Interviewer: The target is a TNase-like domain-containing protein from a viral metagenome, and the binder is a nanobody. Residues are numbered sequentially along each chain.

Target: MYLLYFCFSIFVAEVLCRPRYFRPPKYLDTIKYDDCARFIPEIRYAKVVKVYDGDTITVACKYPIRGKQLYRFSVRLAGIDAPELNSNNSNERIHANVSRTNLQGLIFNETVSLENVRIEKYGRLLADVYFHDLHVNAWLLDNEYAIPYYGGKKQKIDYE

Starting nanobody: QVQLQESGGGLVQAGGSLRLSCAASGSISSIGATGWYRQAPGKEREFVAAIFRFGDTDYADSVKGRFTISRDNAKNTVYLQMNSLKPEDTAVYYCAVFKPYLSFYQYWGQGTQVTVSS

In silico complex, binder last:
């Protein structure tokens, strides 16, 4: 009776008091904010696998550069703002779809290069996108599929 | 310059169907959007439906599920199939072609009358 009671007490204490599967690496204990660089993935060439709207695409490539795994990356085109696909204004939705479908016609399923890659405030990549020698961001502006935007307050457009 | 000609309007009872056609004099397959607006007496012209370069579509909430826009590129023609018609669908229906929004300009047809009787 004493031996069985003693064994039961030890076993219960070990099972109930010990998180057996939580053993994080100790180097995490010493991390400080100022010791960390901002992560910006090194991506040069990628395939456009989705055009979400007139200023946002999804690209795919192997990552890191010599890695074997394919990854998708959401990319916001720098310096532009396209009309909103989900606007309550039907004319804005028409223009949003014109922008999206023309961008899709240019680059969907094509290889592009990314330049000046950074992270924007929502965690997407922010980049200049090139199709061959064509600066796609500028092409959208030149064809009036988008307007200039560099952060801050968005311009209000009267969709008539 | 694109010229647009609507046809297929008429008088129909509630719950009925009509098919509108919009024939264009120039190519519409490479143009940004082609679609339909309508205007009832005493009201502003309102969006109905649009079809885009690669066949994507958009509809006003009031017609979604009842109306279907389609395009025949060989005939340079856009169609609006209108089913389950209601008296509030009574209007003049206009075909339109849309260009990019900052150099925005539209070409409009003459309109075709649709009258839905109760």
């Amino acid at each position: 009776m004493y031996l069985l009671y003693f064994c039961f007490s030890i076993f219960v204490a070990e099972v109930l008091c010990r998180p057996r599967y939580f053993r994080p690496p100790k180097y995490l204990d010493t991390i400080k904010y100022d010791d960390c660089a901002r992560f910006i993935p090194e991506i040069r060439y990628a395939k456009v696998v989705k055009v979400y709207d007139g200023d946002t695409i999804t690209v795919a490539c192997k990552y890191p550069i010599r890695g074997k795994q394919l990854y998708r990356f959401s990319v916001r085109l720098a310096g532009i703002d396209a009309p909103e696909l989900n606007s309550n204004n039907s004319n804005e939705r028409i223009h949003a779809n014109v922008s999206r479908t023309n961008l899709q016609g240019l680059i969907f399923n094509e290889t592009v290069s990314l330049e000046n890659v950074r992270i924007e405030k929502y965690g997407r990549l922010l980049a200049d996108v090139y199709f061959h020698d064509l600066h796609v961001n500028a092409w959208l502006l030149d064809n009036e599929y988008a307007i200039p935007y560099y952060g801050g307050k968005k311009q209000k457009i009267d969709y008539e | 310059q694109v010229q647009l000609q609507e046809s297929g309007g008429g008088l129909v009872q509630a719950g009925g169907s009509l098919r509108l056609s919009c024939a264009a004099s120039g190519s519409i397959s490479s143009i940004g959007a082609t679609g339909w607006y309508r205007q009832a007496p005493g009201k502003e012209r309102e969006f109905v439906a649009a079809i885009f370069r690669f066949g994507d579509t958009d509809y006003a909430d009031s017609v979604k599920g009842r109306f279907t826009i389609s395009r025949d590129n060989a005939k340079n023609t856009v169609y609006l199939q209108m089913n389950s018609l209601k008296p509030e669908d009574t209007a003049v229906y206009y075909c339109a072609v849309f260009k990019p929004y900052l150099s925005f300009y539209q070409y409009w047809g003459q309109g075709t009358q649709v009258t839905v009787s109760s």

How does the starting design sit?

Designer: Mostly on a helical stretch of the target between Ser90 and Gln104. The binder's framework residues Tyr37 and Phe47 lie near the target's Ser90, Asn91 and Ile94. In CDR2, Phe52 covers Ile94 and Asn97, Arg53 hydrogen-bonds to Asn102, Phe54 rests near Thr101, and Asp56 and Asp58 form salt bridges with Arg100 and Arg93. In CDR3, Phe98 meets Ile94, while Pro100 and Tyr101 lean on the target's Tyr145 loop. These structures are computed, and every effect on binding reported here likewise comes from a computed interface score, not an experiment.

Interviewer: The first mutant is Arg53Lys/Phe104Trp. What is at stake?

Designer: Arg53 holds the hydrogen bond to the target's Asn102. Phe104, late in CDR3, only grazes His95 and Glu160. The pair is disfavored by the calculation, so the start remains the best design so far. The model places neither new side chain reliably, so the contacts offer no explanation.

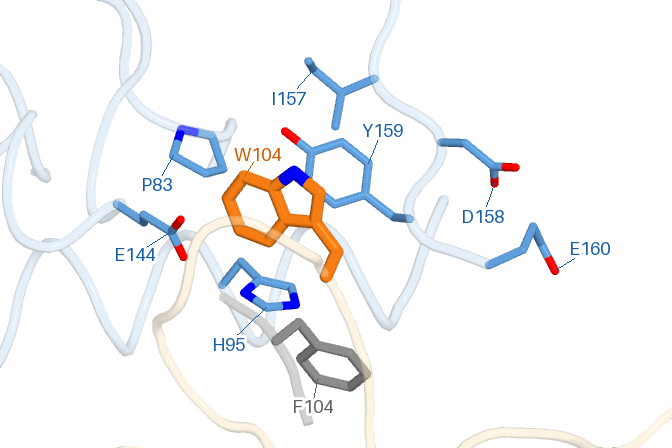
Close-up of Phe104Trp near the target's His95, Glu144, Tyr159 and Glu160, with the old side chain gray, the new one orange and the target blue. Dashes in these pictures mark polar contacts in a single prediction; the description keeps to bonds found in a majority of the models.

Interviewer: Next, Gly32Glu/Phe98Trp/Phe104Leu, again on the starting design.

Designer: Gly32, in CDR1, sits lightly beside the target's Val98 and Asn102. Phe98 rests on Ile94, and Phe104 makes only its glancing contacts. This triple mutant is predicted to improve binding, and becomes the best design so far. Glu32 now hydrogen-bonds to the target's Asn102 and Tyr145, and Trp98 keeps Ile94 while adding a hydrogen bond to Asn91. Leu104 still contributes little. Added polar contacts probably help, but the three replacements can't be separated.

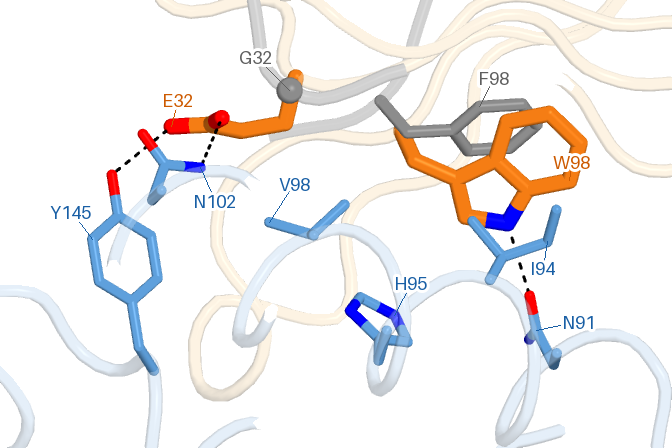
Close-up of Gly32Glu and Phe98Trp with the target's Asn91, Ile94, Val98, Asn102 and Tyr145.

Interviewer: Asp56Glu/Lys99Arg keeps the charge at both positions. Does that matter?

Designer: Asp56 has its salt bridge with the target's Arg100 and touches Thr101, while Lys99, in CDR3, is just within reach of His95. The calculation favors the pair, which is carried forward. Yet Glu56 repeats the contacts of Asp56, and Arg99 is as marginal as Lys99. The listed contacts don't explain the gain.

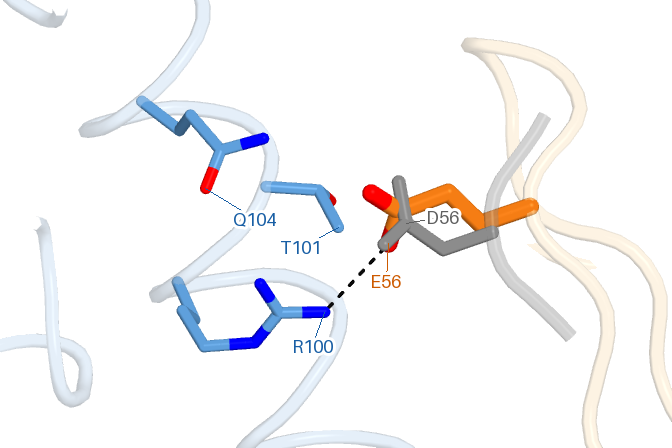
Close-up of Asp56Glu with the target's Arg100, Thr101 and Gln104.

Interviewer: Then Tyr105Val, a single replacement that removes an aromatic ring from CDR3.

Designer: Tyr105 has no lasting contact with the target. The modelled interaction is essentially unchanged, and the best design so far keeps its tyrosine. Val105 touches nothing on the target either, which plausibly accounts for the flat result.

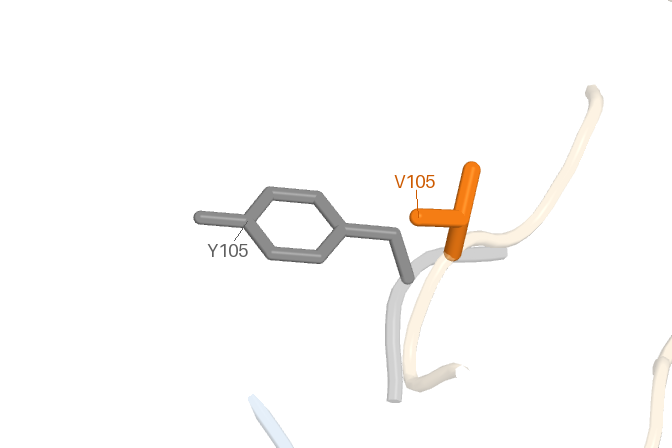
Close-up of Tyr105Val, with no target residue near enough to be drawn.

Interviewer: Arg99Trp swaps a charge for a large aromatic. What happens?

Designer: Arg99 is at the margin, only brushing the target's His95. Binding is predicted to stay about the same, so Arg99 is retained. Trp99 brushes His95 just as lightly, and a side chain at the edge probably has little influence.

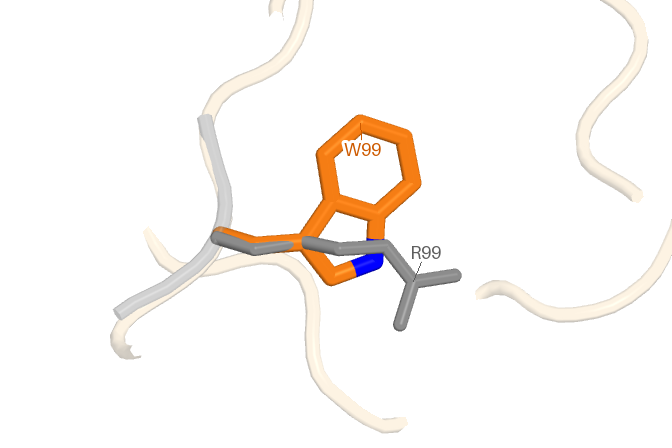
Close-up of Arg99Trp, with no target residue near enough to be drawn.

Interviewer: Tyr101Pro takes a ring off the CDR3 tip.

Designer: Tyr101 rests on the target's Glu144. Without it, the modelled interaction gets stronger, and this mutant becomes the best design so far. Pro101 itself has only slight contact with Glu144, but its neighbors do more: Leu102 reaches Val98, Ser103 hydrogen-bonds to Glu144, and Asp58 pairs with Arg93. Proline is conformationally restricted, so it may favor a loop shape that suits those neighbors.

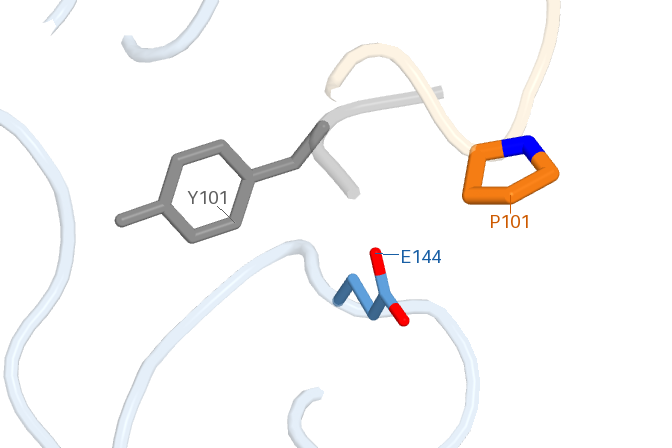
Close-up of Tyr101Pro beside the target's Glu144, with the old binder laid onto the new pose.

Interviewer: Phe52Asn/Pro101Leu/Leu102Phe changes CDR2 and CDR3 together.

Designer: Phe52 covers the target's Ile94, Asn97 and Val98. Pro101 makes slight contact with Glu144, and Leu102 fits against His95 and Val98. The calculation strongly disfavors this mutant, and the best design so far stands. Leu101 gains many neighbors, among them Pro83, Tyr145 and Tyr159, but Phe102 moves to Glu144 and Ile147, and Asn52 is left with a hydrogen bond to Thr101. Losing nonpolar cover over the helix may outweigh the new contacts.

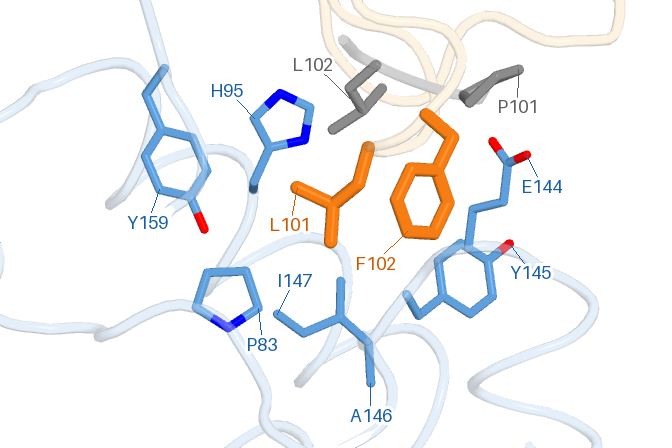
Close-up of Pro101Leu and Leu102Phe with the target's Pro83, His95, Glu144, Tyr145, Ile147 and Tyr159, and the old binder laid onto the new pose.

Interviewer: What about Arg53Tyr/Ser103Asp?

Designer: Both old residues make hydrogen bonds, Arg53 to the target's Asn102 and Ser103 to Glu144. The modelled interaction gets much weaker, and neither replacement is kept. Tyr53 finds no lasting partner, and Asp103 puts a negative charge near the negative Glu144. That repulsion likely contributes, though the loss at position 53 may too.

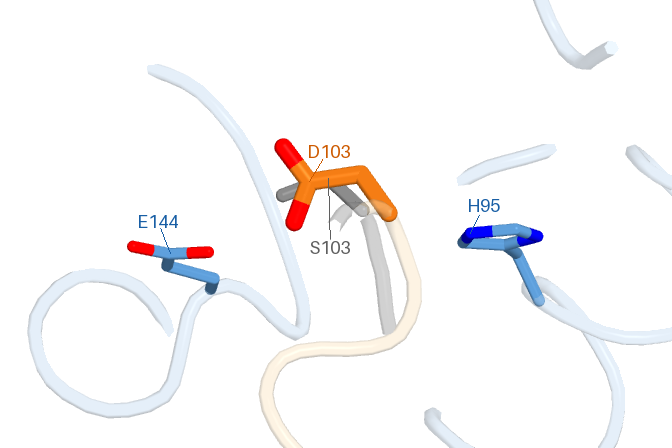
Close-up of Ser103Asp with the target's His95 and Glu144.

Interviewer: The same two positions again, now as Arg53Asp/Ser103Gln.

Designer: The same two hydrogen bonds are in play, to the target's Asn102 and Glu144. This mutant is predicted to impair binding severely, so Arg53 and Ser103 stay. Asp53 merely skims Thr101, and Gln103 has no stable contact. Trp98 also loses its hydrogen bond to Asn91. The lost polar contacts are a plausible cause, but the pair doesn't show which matters more.

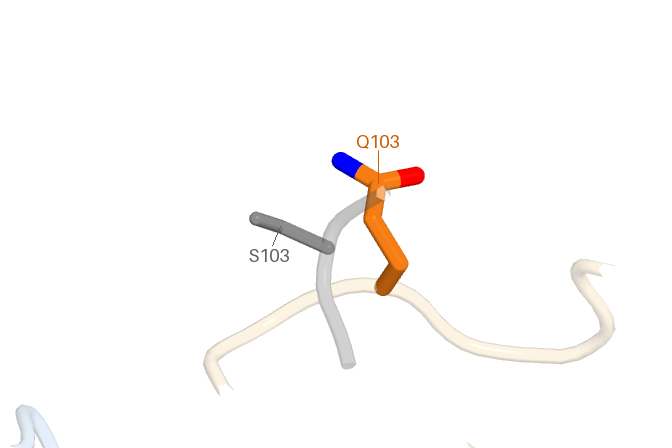
Close-up of Ser103Gln with the old binder laid onto the new pose, and no target residue near enough to be drawn.

Interviewer: Phe54Arg/Pro101Arg brings in two positive charges.

Designer: Phe54 rests on the target's Thr101, and Pro101 has its slight contact with Glu144. The pair is disfavored by the calculation, and the best design so far is unchanged. On paper the arginines do well: Arg54 hydrogen-bonds to Asn102, and Arg101 to Tyr159 and the backbone of Asp81. Meanwhile Leu102 leaves His95 and Val98, and Asp58 loses Arg93. Those losses may cost more than the arginines bring.

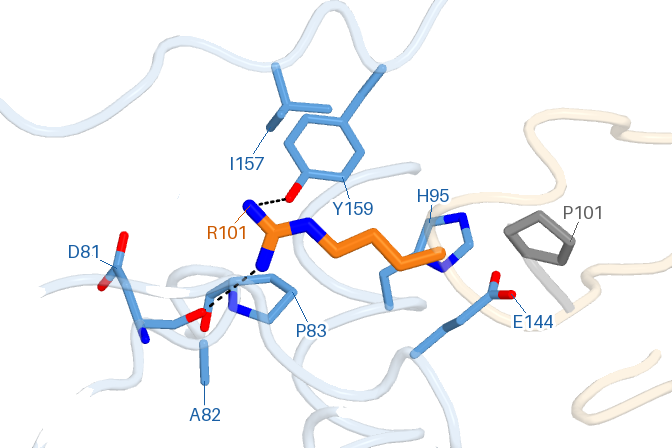
Close-up of Pro101Arg with the target's Asp81, Pro83, His95, Glu144 and Tyr159, and the old binder laid onto the new pose.

Interviewer: Phe52Leu/Leu102Met stays hydrophobic throughout. Is that gentler?

Designer: Phe52 covers the target's Ile94, Asn97 and Val98, and Leu102 covers His95 and Val98. Even so, the modelled interaction gets far weaker, and both replacements are dropped. Leu52 gives up Ile94, while Met102 keeps both of its neighbors. The smaller, non-aromatic side chain at 52 may be part of the reason, but the contacts hardly explain so large a drop.

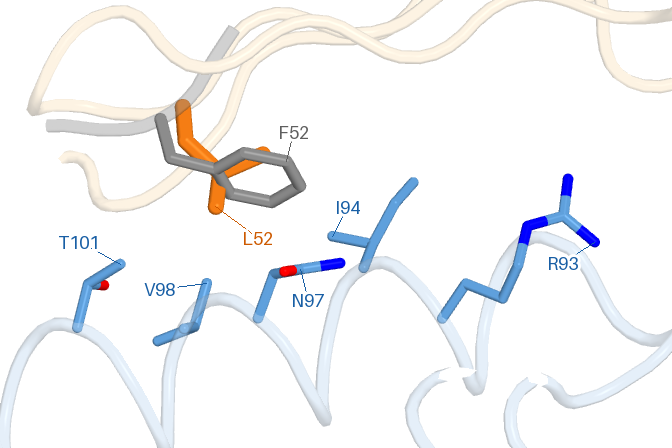
Close-up of Phe52Leu with the target's Arg93, Ile94, Asn97, Val98 and Thr101.

Interviewer: Ala33Glu/Gln106Ile adds a charge in CDR1 and removes a polar group in CDR3.

Designer: Ala33 lies lightly against the target's Ile94 and Val98, and Gln106 is at the fringe of Asn91. A large loss in binding is predicted, so the best design so far holds. Glu33 gains a hydrogen bond to Thr101, and Ile106 touches nothing lasting. The whole binder shifts, and Glu32 loses its hydrogen bond to Asn102. The larger, charged Glu33 may be what disturbs the fit.

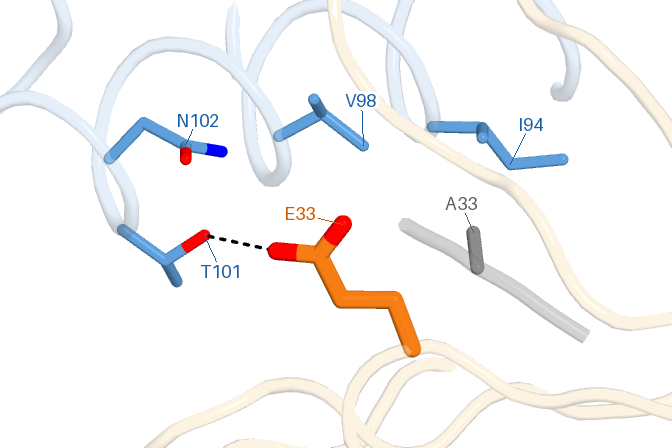
Close-up of Ala33Glu with the target's Ile94, Val98, Thr101 and Asn102.

Interviewer: Ala50Trp/Trp98Met moves a tryptophan from one loop to another, in effect.

Designer: Ala50, in CDR2, just reaches the target's Ile94. Trp98 covers Ile94 and hydrogen-bonds to Asn91. The calculation disfavors the exchange heavily, and Ala50 and Trp98 remain. Trp50 gains Ile94, and Met98 spreads over Ile94, His95 and Val98 but forms no hydrogen bond to Asn91. Ser103 also loses Glu144. Fewer polar contacts probably hurt, though the two effects can't be separated.

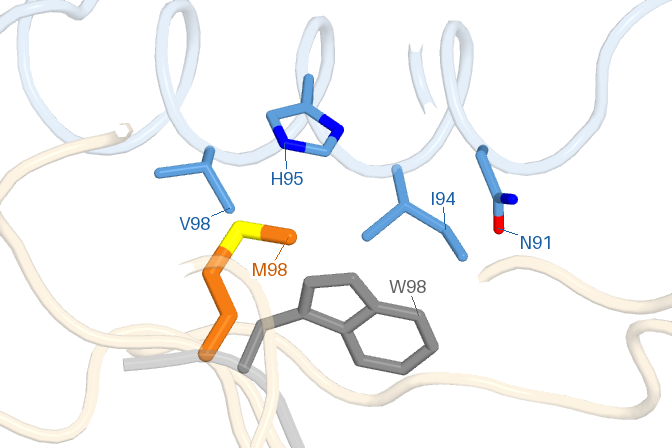
Close-up of Trp98Met with the target's Asn91, Ile94, His95 and Val98.

Interviewer: Phe52Ile/Phe54Tyr is a milder CDR2 change.

Designer: Phe52 lies over the target's Ile94, Asn97 and Val98, with Phe54 against Thr101. This mutant is predicted to impair binding, and isn't carried forward. Ile52 trades Ile94 for Thr101, and Tyr54 adds contact with Asn102. Trp98 loses its hydrogen bond to Asn91. The reduced cover over Ile94 by residue 52 could matter, but the cause isn't isolated.

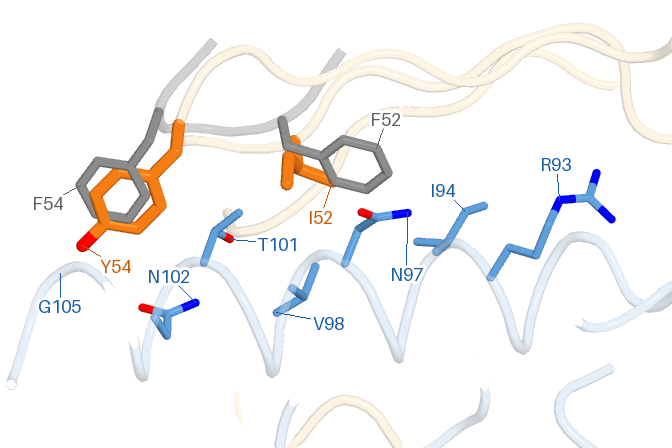
Close-up of Phe52Ile and Phe54Tyr with the target's Ile94, Asn97, Val98, Thr101 and Asn102.

Interviewer: And Phe52Lys/Leu102Ile?

Designer: The old side chains are the same hydrophobic pair, Phe52 on the target's Ile94, Asn97 and Val98, and Leu102 on His95 and Val98. The modelled interaction weakens drastically, so both stay. The prediction gives no dependable placement for the mutant. A charged lysine probably suits this nonpolar patch poorly, but no contact is available to confirm it.

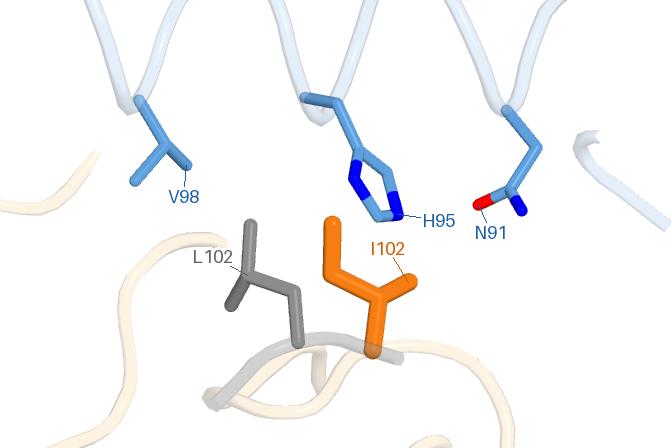
Close-up of Leu102Ile with the target's Asn91, His95 and Val98, the variant laid onto the earlier design's pose.

Interviewer: Phe54Ala/Glu56Leu trims one side chain and neutralizes another.

Designer: Phe54 rests on the target's Thr101, and Glu56 holds the salt bridge with Arg100. Together the replacements are disfavored by the calculation, and the best design so far keeps both originals. Ala54 scarcely meets Thr101, and Leu56 turns to Asn97. Leucine has no charge to pair with Arg100, a likely part of the loss.

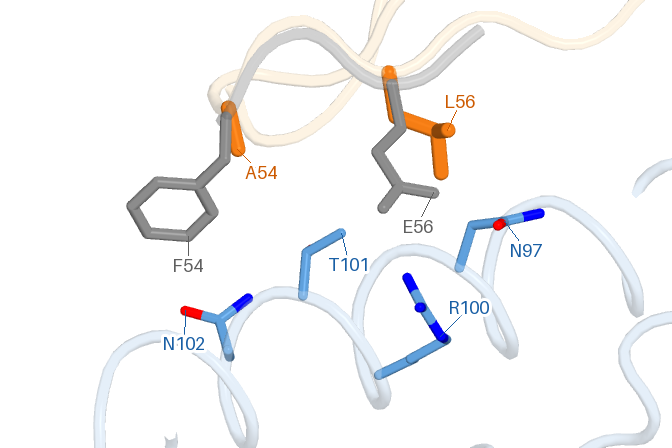
Close-up of Phe54Ala and Glu56Leu with the target's Asn97, Arg100, Thr101 and Asn102.

Interviewer: Asp58Gly/Gln106Arg removes one charge and adds another.

Designer: Asp58 forms a salt bridge with the target's Arg93, while Gln106 only skirts Asn91. The pair is predicted to improve binding, and becomes the best design so far. Gly58 touches nothing lasting, but Arg106 hydrogen-bonds to Asn91 and to the backbone of Glu160. Those new contacts may more than repay the lost salt bridge.

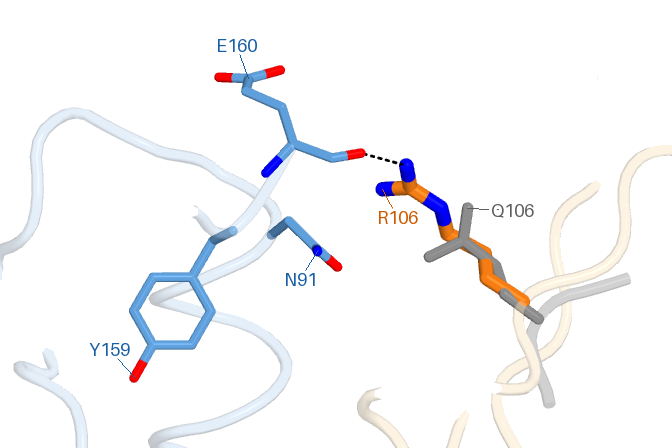
Close-up of Gln106Arg with the target's Asn91, Tyr159 and Glu160.

Interviewer: Which design finishes on top?

Designer: That last mutant, which the calculation favors by a wide margin over the start. It carries Gly32Glu, Asp56Glu, Asp58Gly, Phe98Trp, Lys99Arg, Tyr101Pro, Phe104Leu and Gln106Arg.

Final nanobody: QVQLQESGGGLVQAGGSLRLSCAASGSISSIEATGWYRQAPGKEREFVAAIFRFGETGYADSVKGRFTISRDNAKNTVYLQMNSLKPEDTAVYYCAVWRPPLSLYRYWGQGTQVTVSS

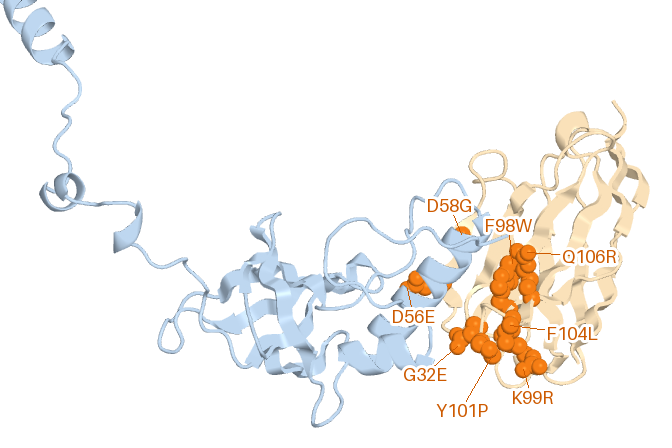
The whole final complex, with the target pale blue, the binder pale orange and the side chains that differ from the start as orange spheres.

Interviewer: So what does this target want from a binder?

Designer: The predictions favor an aromatic, nonpolar center over the target's helix. Phe52 is the clearest case: asparagine, leucine, isoleucine and lysine all accompany losses there, though always alongside other replacements. Trp98 offers both nonpolar cover and a hydrogen bond to Asn91, and Leu102 fits His95 and Val98. Phe54 also looks worth keeping.

Around that center, polar partners count. The predictions favor Arg53 facing Asn102, an acid at 56 facing Arg100, Glu32 near Asn102 and Tyr145, and Arg106 near Asn91 and Glu160. Small, neutral Ser103 suits Glu144, where an acid invites repulsion. Most of this evidence comes from combined replacements, so each single contribution remains uncertain.

Pro101 is better supported, since replacing Tyr101 alone is favored. Positions 99 and 105 tolerate the single changes tried. Avoid polar or smaller side chains at 52, be wary of bulk or charge at 33 and 50, and don't judge a mutant by its number of contacts: Leu101 and Arg101 gain many, yet their mutants are still predicted to bind less well.